Variants of a Three-Stranded Question: A Minibinder Against an IgGFc-Binding Protein-Like Domain

The target is an IgGFc-binding protein-like protein from the acorn worm Saccoglossus kowalevskii, and the sequence used here may be a single domain of it. The binder is a minibinder of 63 residues.

Target sequence: MTFEVRQMYDVIIITMYVTEGSASGDPHMTTFDGRRFSWQGVCWYTFFKACTTHPEFEVTAKFEPRVDTEQFKTRTVSFNVTVGNQYAIVNRRNVVTGSIGNKHVDSTVIHIKEDEHLITLMFKSKDTTFTLEWTLSKHLLKTTISGTDYNGKLCGLLGNADGDKRNDFQTPDGIEVSDVTTFGESWKINEIM
Starting design: MRRHRSDPERERELLAAMEFIERRYAAYREAGEAYQPPGILSQLAQIYADLREQLEEVRRRMQ

The predicted pose of the binder on its target:
Amino acid sequence: MTFEVRQMYDVIIITMYVTEGSASGDPHMTTFDGRRFSWQGVCWYTFFKACTTHPEFEVTAKFEPRVDTEQFKTRTVSFNVTVGNQYAIVNRRNVVTGSIGNKHVDSTVIHIKEDEHLITLMFKSKDTTFTLEWTLSKHLLKTTISGTDYNGKLCGLLGNADGDKRNDFQTPDGIEVSDVTTFGESWKINEIM
Amino acid sequence: MRRHRSDPERERELLAAMEFIERRYAAYREAGEAYQPPGILSQLAQIYADLREQLEEVRRRMQ
Repeated sequence: MTFEVRQMYDVIIITMYVTEGSASGDPHMTTFDGRRFSWQGVCWYTFFKACTTHPEFEVTAKFEPRVDTEQFKTRTVSFNVTVGNQYAIVNRRNVVTGSIGNKHVDSTVIHIKEDEHLITLMFKSKDTTFTLEWTLSKHLLKTTISGTDYNGKLCGLLGNADGDKRNDFQTPDGIEVSDVTTFGESWKINEIM
Repeated sequence: MRRHRSDPERERELLAAMEFIERRYAAYREAGEAYQPPGILSQLAQIYADLREQLEEVRRRMQ
């Protein structure tokens, strides 16, 4: 009895640490805490990062205007990932990776799998695994977090991952806002197309 | 695993990435320090240098 209860309890604890956030279509955003919003971003924004002066990792995403709609809509077309001194640049179907700095032998820390319709990028920081799934045909970038090292310590368009969706609209300086456009535009990195 | 790419395809991807990084660098430089993440220009320059090394390797294989 106690053995079975401990095993079930351990499994429950592990599964309770899986969360996800995404940008889908034109675009429908869902934060790591489940807050849903839409806004029409253009150019580059911080999707999420470790919120320190020198982030251990950072994911940025580019949104581009659609030309096939009457209403102004934008959609995700590219994203960049940096983890330590390694990077991945994903632009539509193109994938380029590399390292910056010295020519020393470092293990690959950004792991990429390319299937016909899905690009999966995975990295680990501390005991937490981040998995990004990119489906270009849906303009869908989905991030799954397995682990708790960064609960409440993330920031960007996908919120802070603290379990409370009400506080996810925080600007880079930590100010909570209610307006979706004010929130989204506060995370714009640059005006490059 | 990764999708297989020929050397000519790889060259095109690297050239596109390098142009993208160069445009980001120029735009950040013109925007001024108030609108730049700390160290972004140095980071972009280092990424560009790494992409250039990759491009040189690909082109050597094609010759």

The structures are models, and every effect on binding reported below is computed from them rather than measured at the bench. Whether any of these designs binds in reality is unknown.

The site on the target is mostly β-strand, edged by loops. It offers a greasy, partly aromatic surface (W44, Y87, I89, V95, V96), a loop running through I100 to N102, a charged patch where R93, K113 and E114 lie, and a C-terminal tail that includes I189, N190, I192 and M193. The starting binder meets it with three elements. Its N-terminal loop brings R2 and R5 into salt bridges with E114. Helix 1 lays F20 on W44 and N80, I21 on I89, and R23 and A27 on I192. Helix 2 sets Q46 and I47 against I100, while D50 and Q54 hydrogen-bond to Y87 and to the backbone of S99 and T97 respectively. This is the first working design, and each variant below is compared with the working design of its moment.

The first variant carries the mutation I47A, in helix 2. It is predicted to be harmful, by a large margin. In the working design I47 packs against Y87 and I100 of the target; with alanine there, the model no longer settles on a reliable arrangement. Alanine is also nonpolar but much smaller, so the likely cause is lost hydrophobic contact. The working design is unchanged.

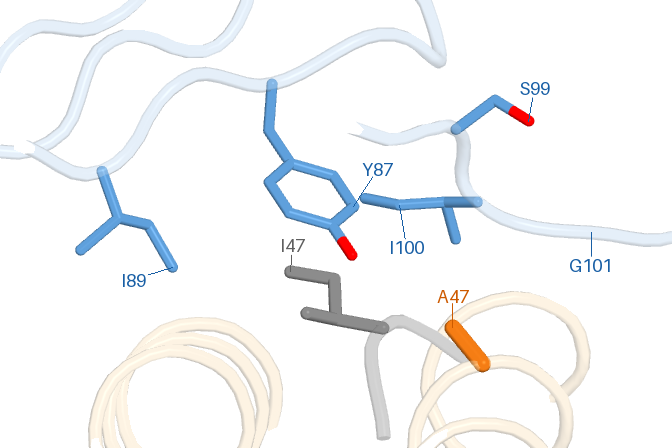
I47A, with the old side chain in gray, the new one in orange and target residues Y87, I89, S99, I100 and G101 in blue. Here and below, any dashes link polar atoms that lie close in one sampled model; a bond that most other predictions lack is treated as absent in the text.

One position earlier in helix 2, the next variant has Q46M. The mutation is predicted to be harmless, with binding about as likely as before. Q46 rests on the target's I100, and M46 rests on the same residue. The two side chains are similar in length, which may be why the polar one and the nonpolar one serve equally well here. With no gain to carry forward, Q46 stays.

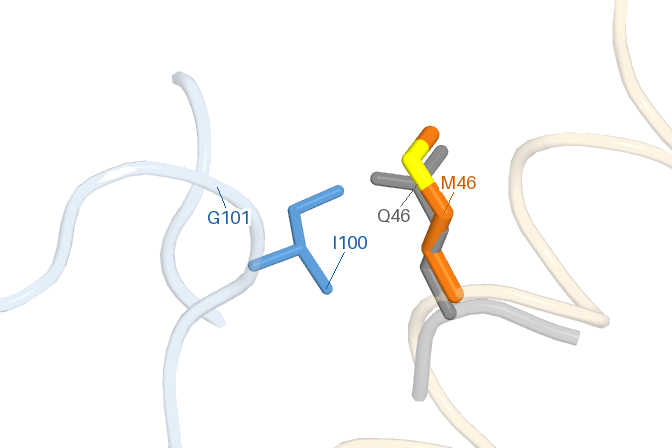
Q46M beside target residues I100 and G101.

The third variant joins R2L/R5K in the N-terminal loop with Y28I in helix 1. Together they make binding less likely, by the model. R2 had a salt bridge with E114, a hydrogen bond to the backbone of V95 and packing on I112 and E114; L2 keeps only a slight touch on I112. K5 holds the salt bridge with E114 and gains a hydrogen bond to the backbone of V95, but the binder's R10 gives up its own bond to that backbone. I28 loses the faint contact Y28 had with I189, while the binder's Q36 picks up a bond to the backbone of I189. An uncharged leucine cannot pair with E114, which probably contributes, though the three mutations are not separated. None is kept.

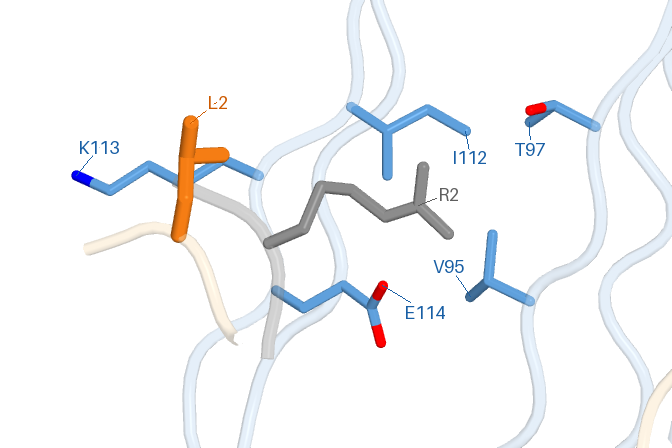
R2L beside target residues V95, T97, I112, K113 and E114.

Next come F20M in helix 1 and E53R/E57A in helix 2. This variant brings a large predicted gain and becomes the working design, so all three mutations are carried forward. F20 packs on W44 and N80; M20 stays on W44 but moves its other contact to I89. R53 comes just within reach of S99, where E53 had no steady partner, and position 57 touches nothing on the target before or after. The binder's A27 also now packs on N190. Exchanging contact with a polar asparagine for contact with an isoleucine plausibly suits a nonpolar side chain, but the gain belongs to the three mutations together.

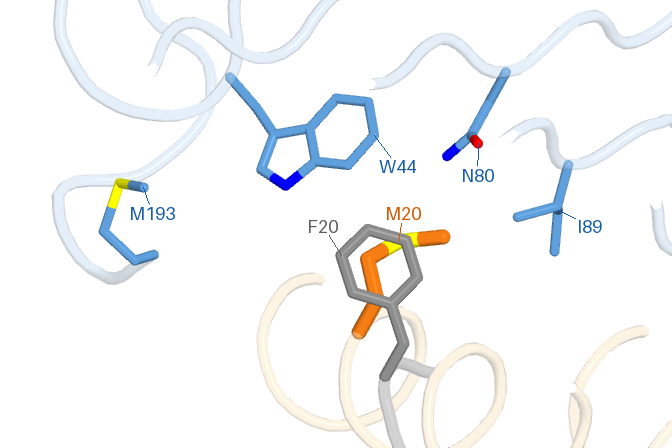
F20M beside target residues W44, N80, I89 and M193.

R23D, in helix 1, is tried alone on the new working design. It is predicted to make essentially no difference. R23 packs on I192 and hydrogen-bonds to the backbone of M193; D23 keeps the first contact and loses the second. Even a reversal of charge is tolerated, which suggests that the arginine's charge matters little at this spot. R23 remains.

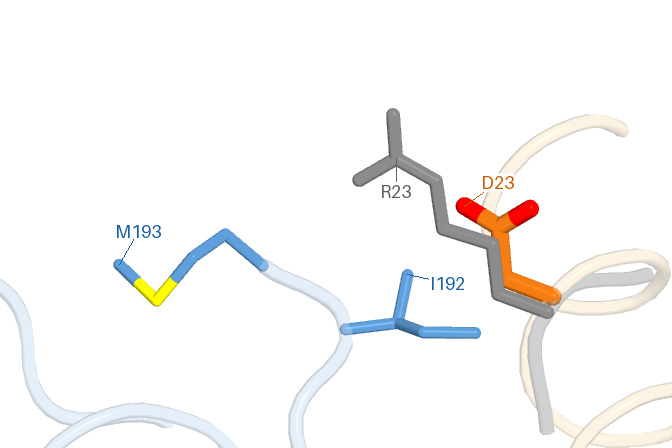
R23D beside target residues I192 and M193.

The following variant combines R2K in the N-terminal loop with A17Y/R23L in helix 1. The predicted loss is large, and the model gives no dependable placement for any of the three new side chains. Before the change, R2 pairs with E114 and packs on it and on I112, A17 lies against I89, and R23 contacts I192 and the backbone of M193. Tyrosine is far bulkier than alanine, so crowding at position 17 is a reasonable suspicion, but the variant cannot say which mutation does the damage. The working design stands.

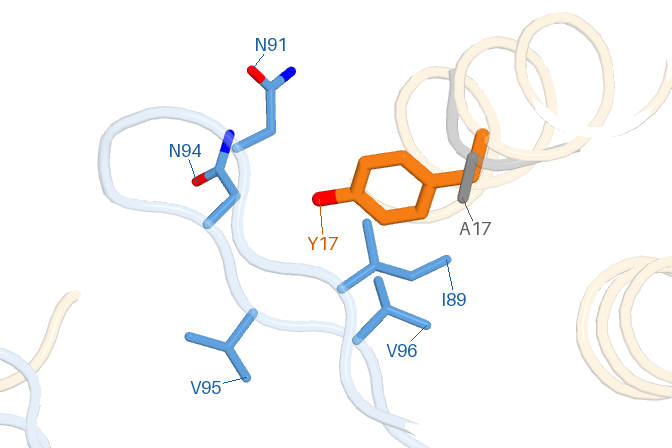
A17Y beside target residues I89, N91, N94, V95 and V96.

R23E in helix 1, P38S in the loop between the helices, and D50A in helix 2 are then made together. The modelled interaction gets much weaker, and again no trustworthy pose emerges. In the working design P38 has no steady contact with the target, whereas D50 hydrogen-bonds to Y87 and to the backbone of S99 and also packs on Y87. Alanine's side chain cannot form hydrogen bonds, so the loss of D50 is a likely contributor, if not a proven one. All three positions keep their earlier residues.

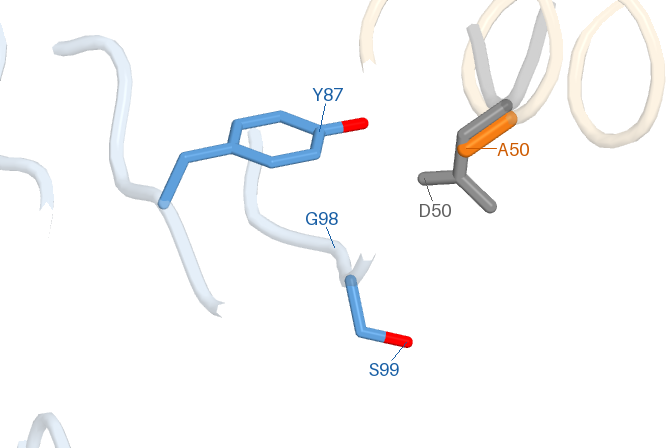
D50A, laid onto the earlier design's pose, beside target residues Y87, G98 and S99.

R2K/R5K in the N-terminal loop and A27E in helix 1 form the next variant. It is much less likely to bind, by the model. K2 has no steady contact where R2 had its salt bridge with E114. R5 had bonded to the backbone of R93, packed on V95 and paired with E114; K5 only grazes R93, N94, V95 and E114. The binder's M1 and R3 also lose their backbone hydrogen bonds to E114. Elsewhere there are gains: E27 bonds to N190 and packs on it and I192, and M20 reaches N91. Lysine carries the same charge as arginine, so charge alone evidently does not secure this loop. Nothing is carried forward.

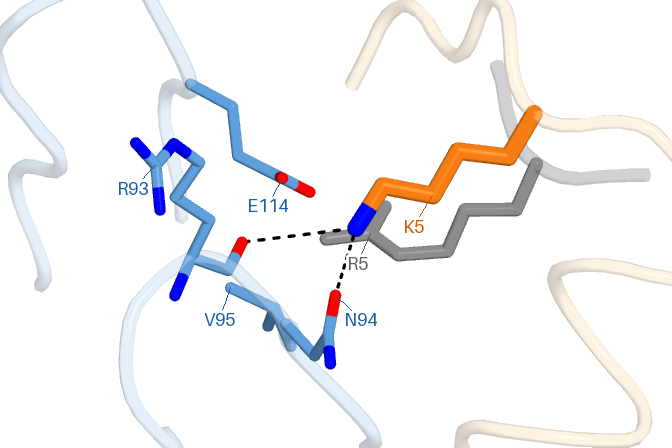
R5K beside target residues R93, N94, V95 and E114.

The next set is R5F in the N-terminal loop, R24E in helix 1 and P38F in the inter-helix loop. Its predicted loss is large too. F5 has only a slight contact with N94, in place of R5's links to R93, V95 and E114. The other two mutations add contacts: E24 hydrogen-bonds to N190 and packs on I192, and F38 packs on H54. Meanwhile A17 comes away from I89 and A27 from N190. Phenylalanine has no charge to offer E114, which may be part of the problem, and the new contacts do not make up the difference. The working design is retained.

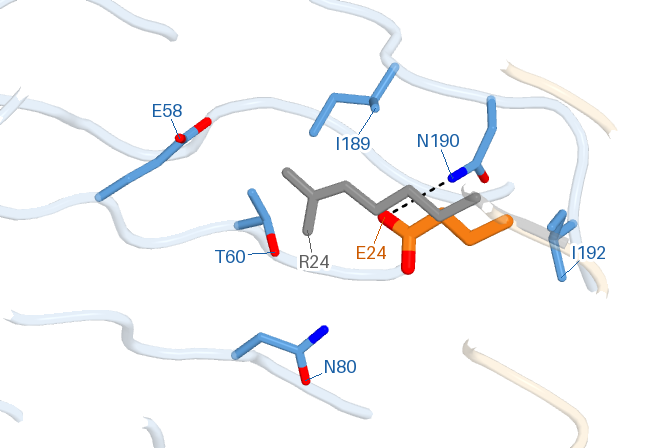
R24E beside target residues E58, T60, N80, I189, N190 and I192.

E30A in helix 1 is joined with Q43Y/Q46M in helix 2. The variant is predicted to be harmful, to a more moderate degree. E30 and A30 both lack steady contact with the target. Y43 gains a hydrogen bond to T82 and packs on T82 and I100, where Q43 had only brushed I100, and M46 packs on I100 just as Q46 does. On contacts alone this looks like an improvement, so they do not explain the loss. Q46M was harmless by itself on the starting design, which turns attention to the other two without settling the matter. The three are dropped.

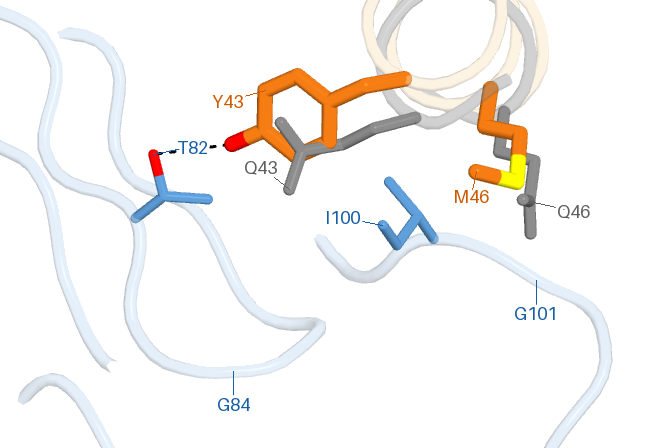
Q43Y and Q46M beside target residues T82, G84, I100 and G101.

R3N is a single mutation in the N-terminal loop. It carries a large predicted loss. R3 packs on E114, and its backbone hydrogen-bonds to the same residue; N3 has no steady contact at all. The damage spreads to its neighbors, as M1 loses its backbone-to-backbone bond with E114 and R2 its packing on I112. Asparagine is shorter and uncharged, so it probably holds less well to the acidic E114. R3 is kept.

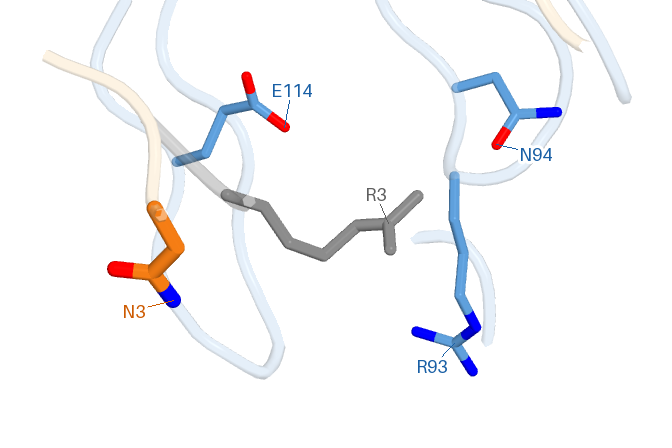
R3N beside target residues R93, N94 and E114.

In helix 1, A17N is tested alone. Binding becomes much less likely, by the model. N17 still packs on I89, as A17 does, but the binder's I21 lets go of that same target residue. Asparagine is both larger and more polar than alanine, and either property could sit poorly against a greasy isoleucine. A17 stays in place.

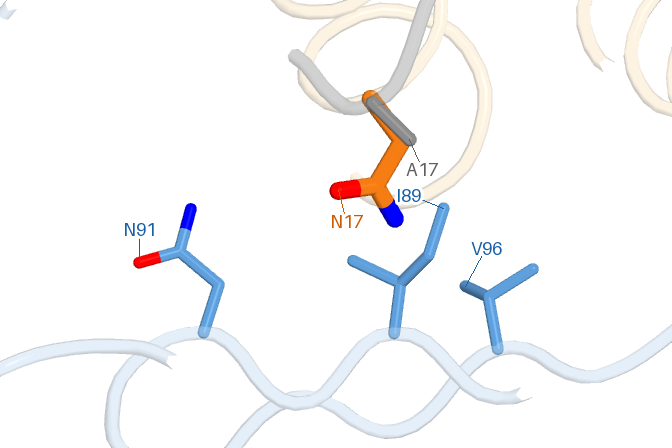
A17N beside target residues I89, N91 and V96.

M20A returns to a position already changed once in helix 1. The mutation is predicted to be strongly harmful. M20 packs on W44 and I89, and once it is cut back to alanine the model finds no convincing pose. The small side chain presumably leaves too little nonpolar surface to cover those two residues. M20 remains in the working design.

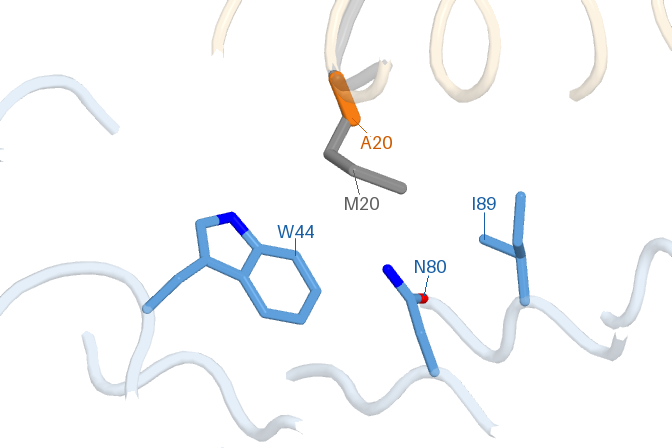
M20A, laid onto the earlier design's pose, beside target residues W44, N80 and I89.

L51M, in helix 2, swaps one nonpolar side chain for another. It gives a clear predicted loss, though not one of the largest. L51 packs on Y87, while M51 packs on Y87, I89 and V96. In exchange, A17 on helix 1 loses its contact with I89. The count of neighbors thus rises while the prediction falls; perhaps the longer side chain takes space that helix 1 had been using. L51 is retained.

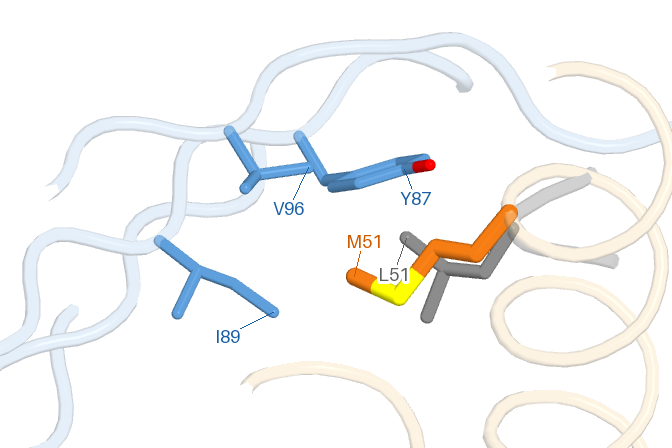
L51M beside target residues Y87, I89 and V96.

Q54T, also in helix 2, is made alone. A large loss is predicted. Q54 hydrogen-bonds to Y87 and to the backbone of T97, and with threonine the model offers no reliable arrangement. Threonine can still hydrogen-bond, but it is shorter, so it probably cannot reach both partners. Q54 is kept.

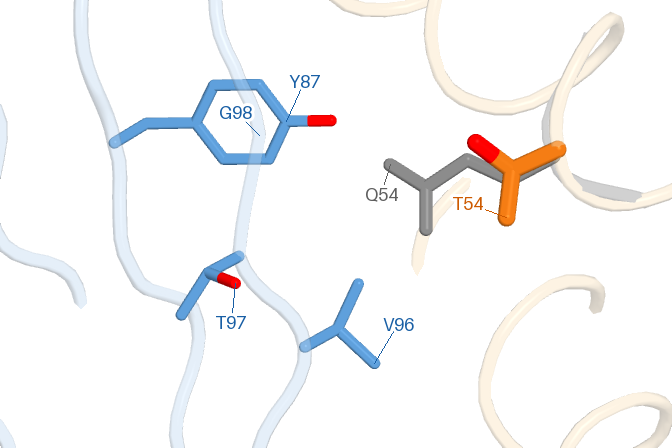
Q54T, laid onto the earlier design's pose, beside target residues Y87, V96, T97 and G98.

R5M in the N-terminal loop, M20E in helix 1 and P38M in the inter-helix loop are combined. The modelled interaction weakens greatly, and the pose cannot be trusted. R5 loses its charge, and with it the means to pair with E114, while M20 gives way to an acid facing W44 and I89. A charged side chain is generally a poor match for such a nonpolar surface, a plausible reason for part of the loss, but the mutations are not told apart. The working design does not change.

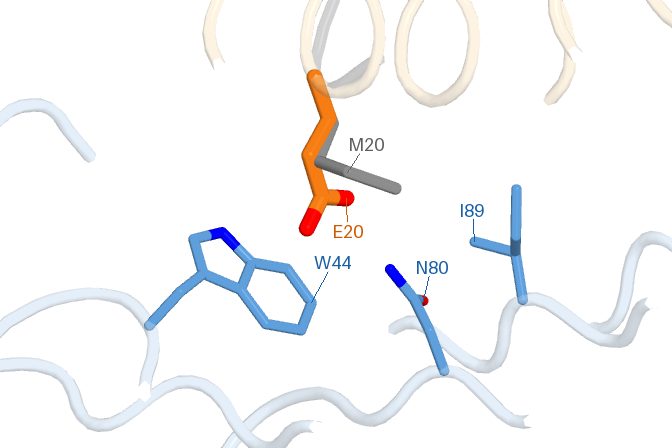
M20E, laid onto the earlier design's pose, beside target residues W44, N80 and I89.

A45S is a single mutation in helix 2. It is predicted to be helpful, a plain gain, and it enters the working design. Neither A45 nor S45 has steady contact with the target, so the interface contacts do not explain the improvement.

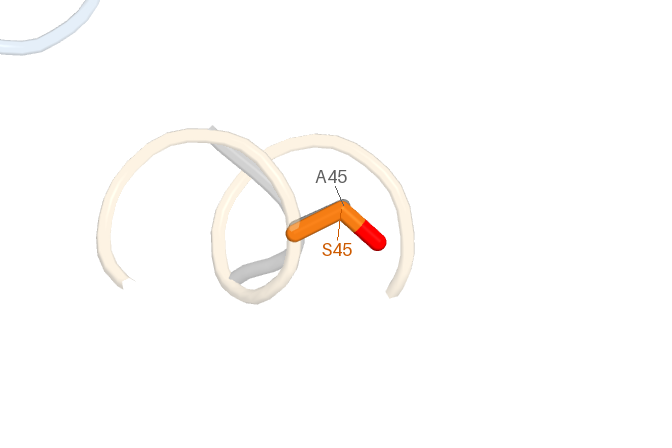
A45S, at a position with no target residue close enough to be drawn.

The working design at this point is the best of the series. It differs from the start by F20M, A45S, E53R and E57A, and its predicted advantage over the start is large.

Final design: MRRHRSDPERERELLAAMEMIERRYAAYREAGEAYQPPGILSQLSQIYADLRRQLEAVRRRMQ

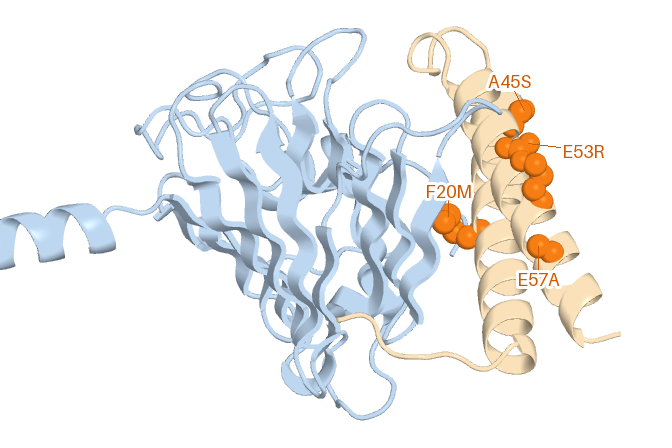
The whole final complex, with the target in pale blue, the binder in pale orange and the side chains that differ from the start as orange spheres.

In the final model, R53 hydrogen-bonds to the backbone of G101, and R24 bonds to T60 while packing on W44 and I189.

Taken together, the predictions favor a binder that meets this target in three ways. At the N-terminal loop, they favor arginines around the acidic E114. The evidence is firmest for R3, since R3N fails alone. R2 and R5 were changed only in company, but every variant that altered either one lost, including those with lysine.

On helix 1, position 17 is best kept as a small alanine against I89: asparagine fails there alone, and tyrosine fails in a combination. Position 20 calls for a sizeable nonpolar side chain over W44 and I89. Methionine is clearly favored over alanine, whereas its advantage over phenylalanine rests on a variant with two other mutations, and glutamate was tried only in a losing set. Position 23 is more forgiving, since aspartate does no predicted harm.

On helix 2, I47 should keep its bulk against Y87 and I100, and L51 is preferred to methionine against Y87. Q54 should keep its length and its hydrogen bonds to Y87 and T97. D50 probably deserves the same care, though it was never tested alone. Position 46 accepts glutamine or methionine, and serine at 45 is favored for reasons the contacts do not show.

What to avoid, on these predictions, is trimming the nonpolar side chains that cover the strands, enlarging position 17, or removing the arginine at position 3. Added contacts are also a poor guide by themselves: Q43Y and L51M both gained neighbors on the target, yet the variants carrying them were predicted to bind less well.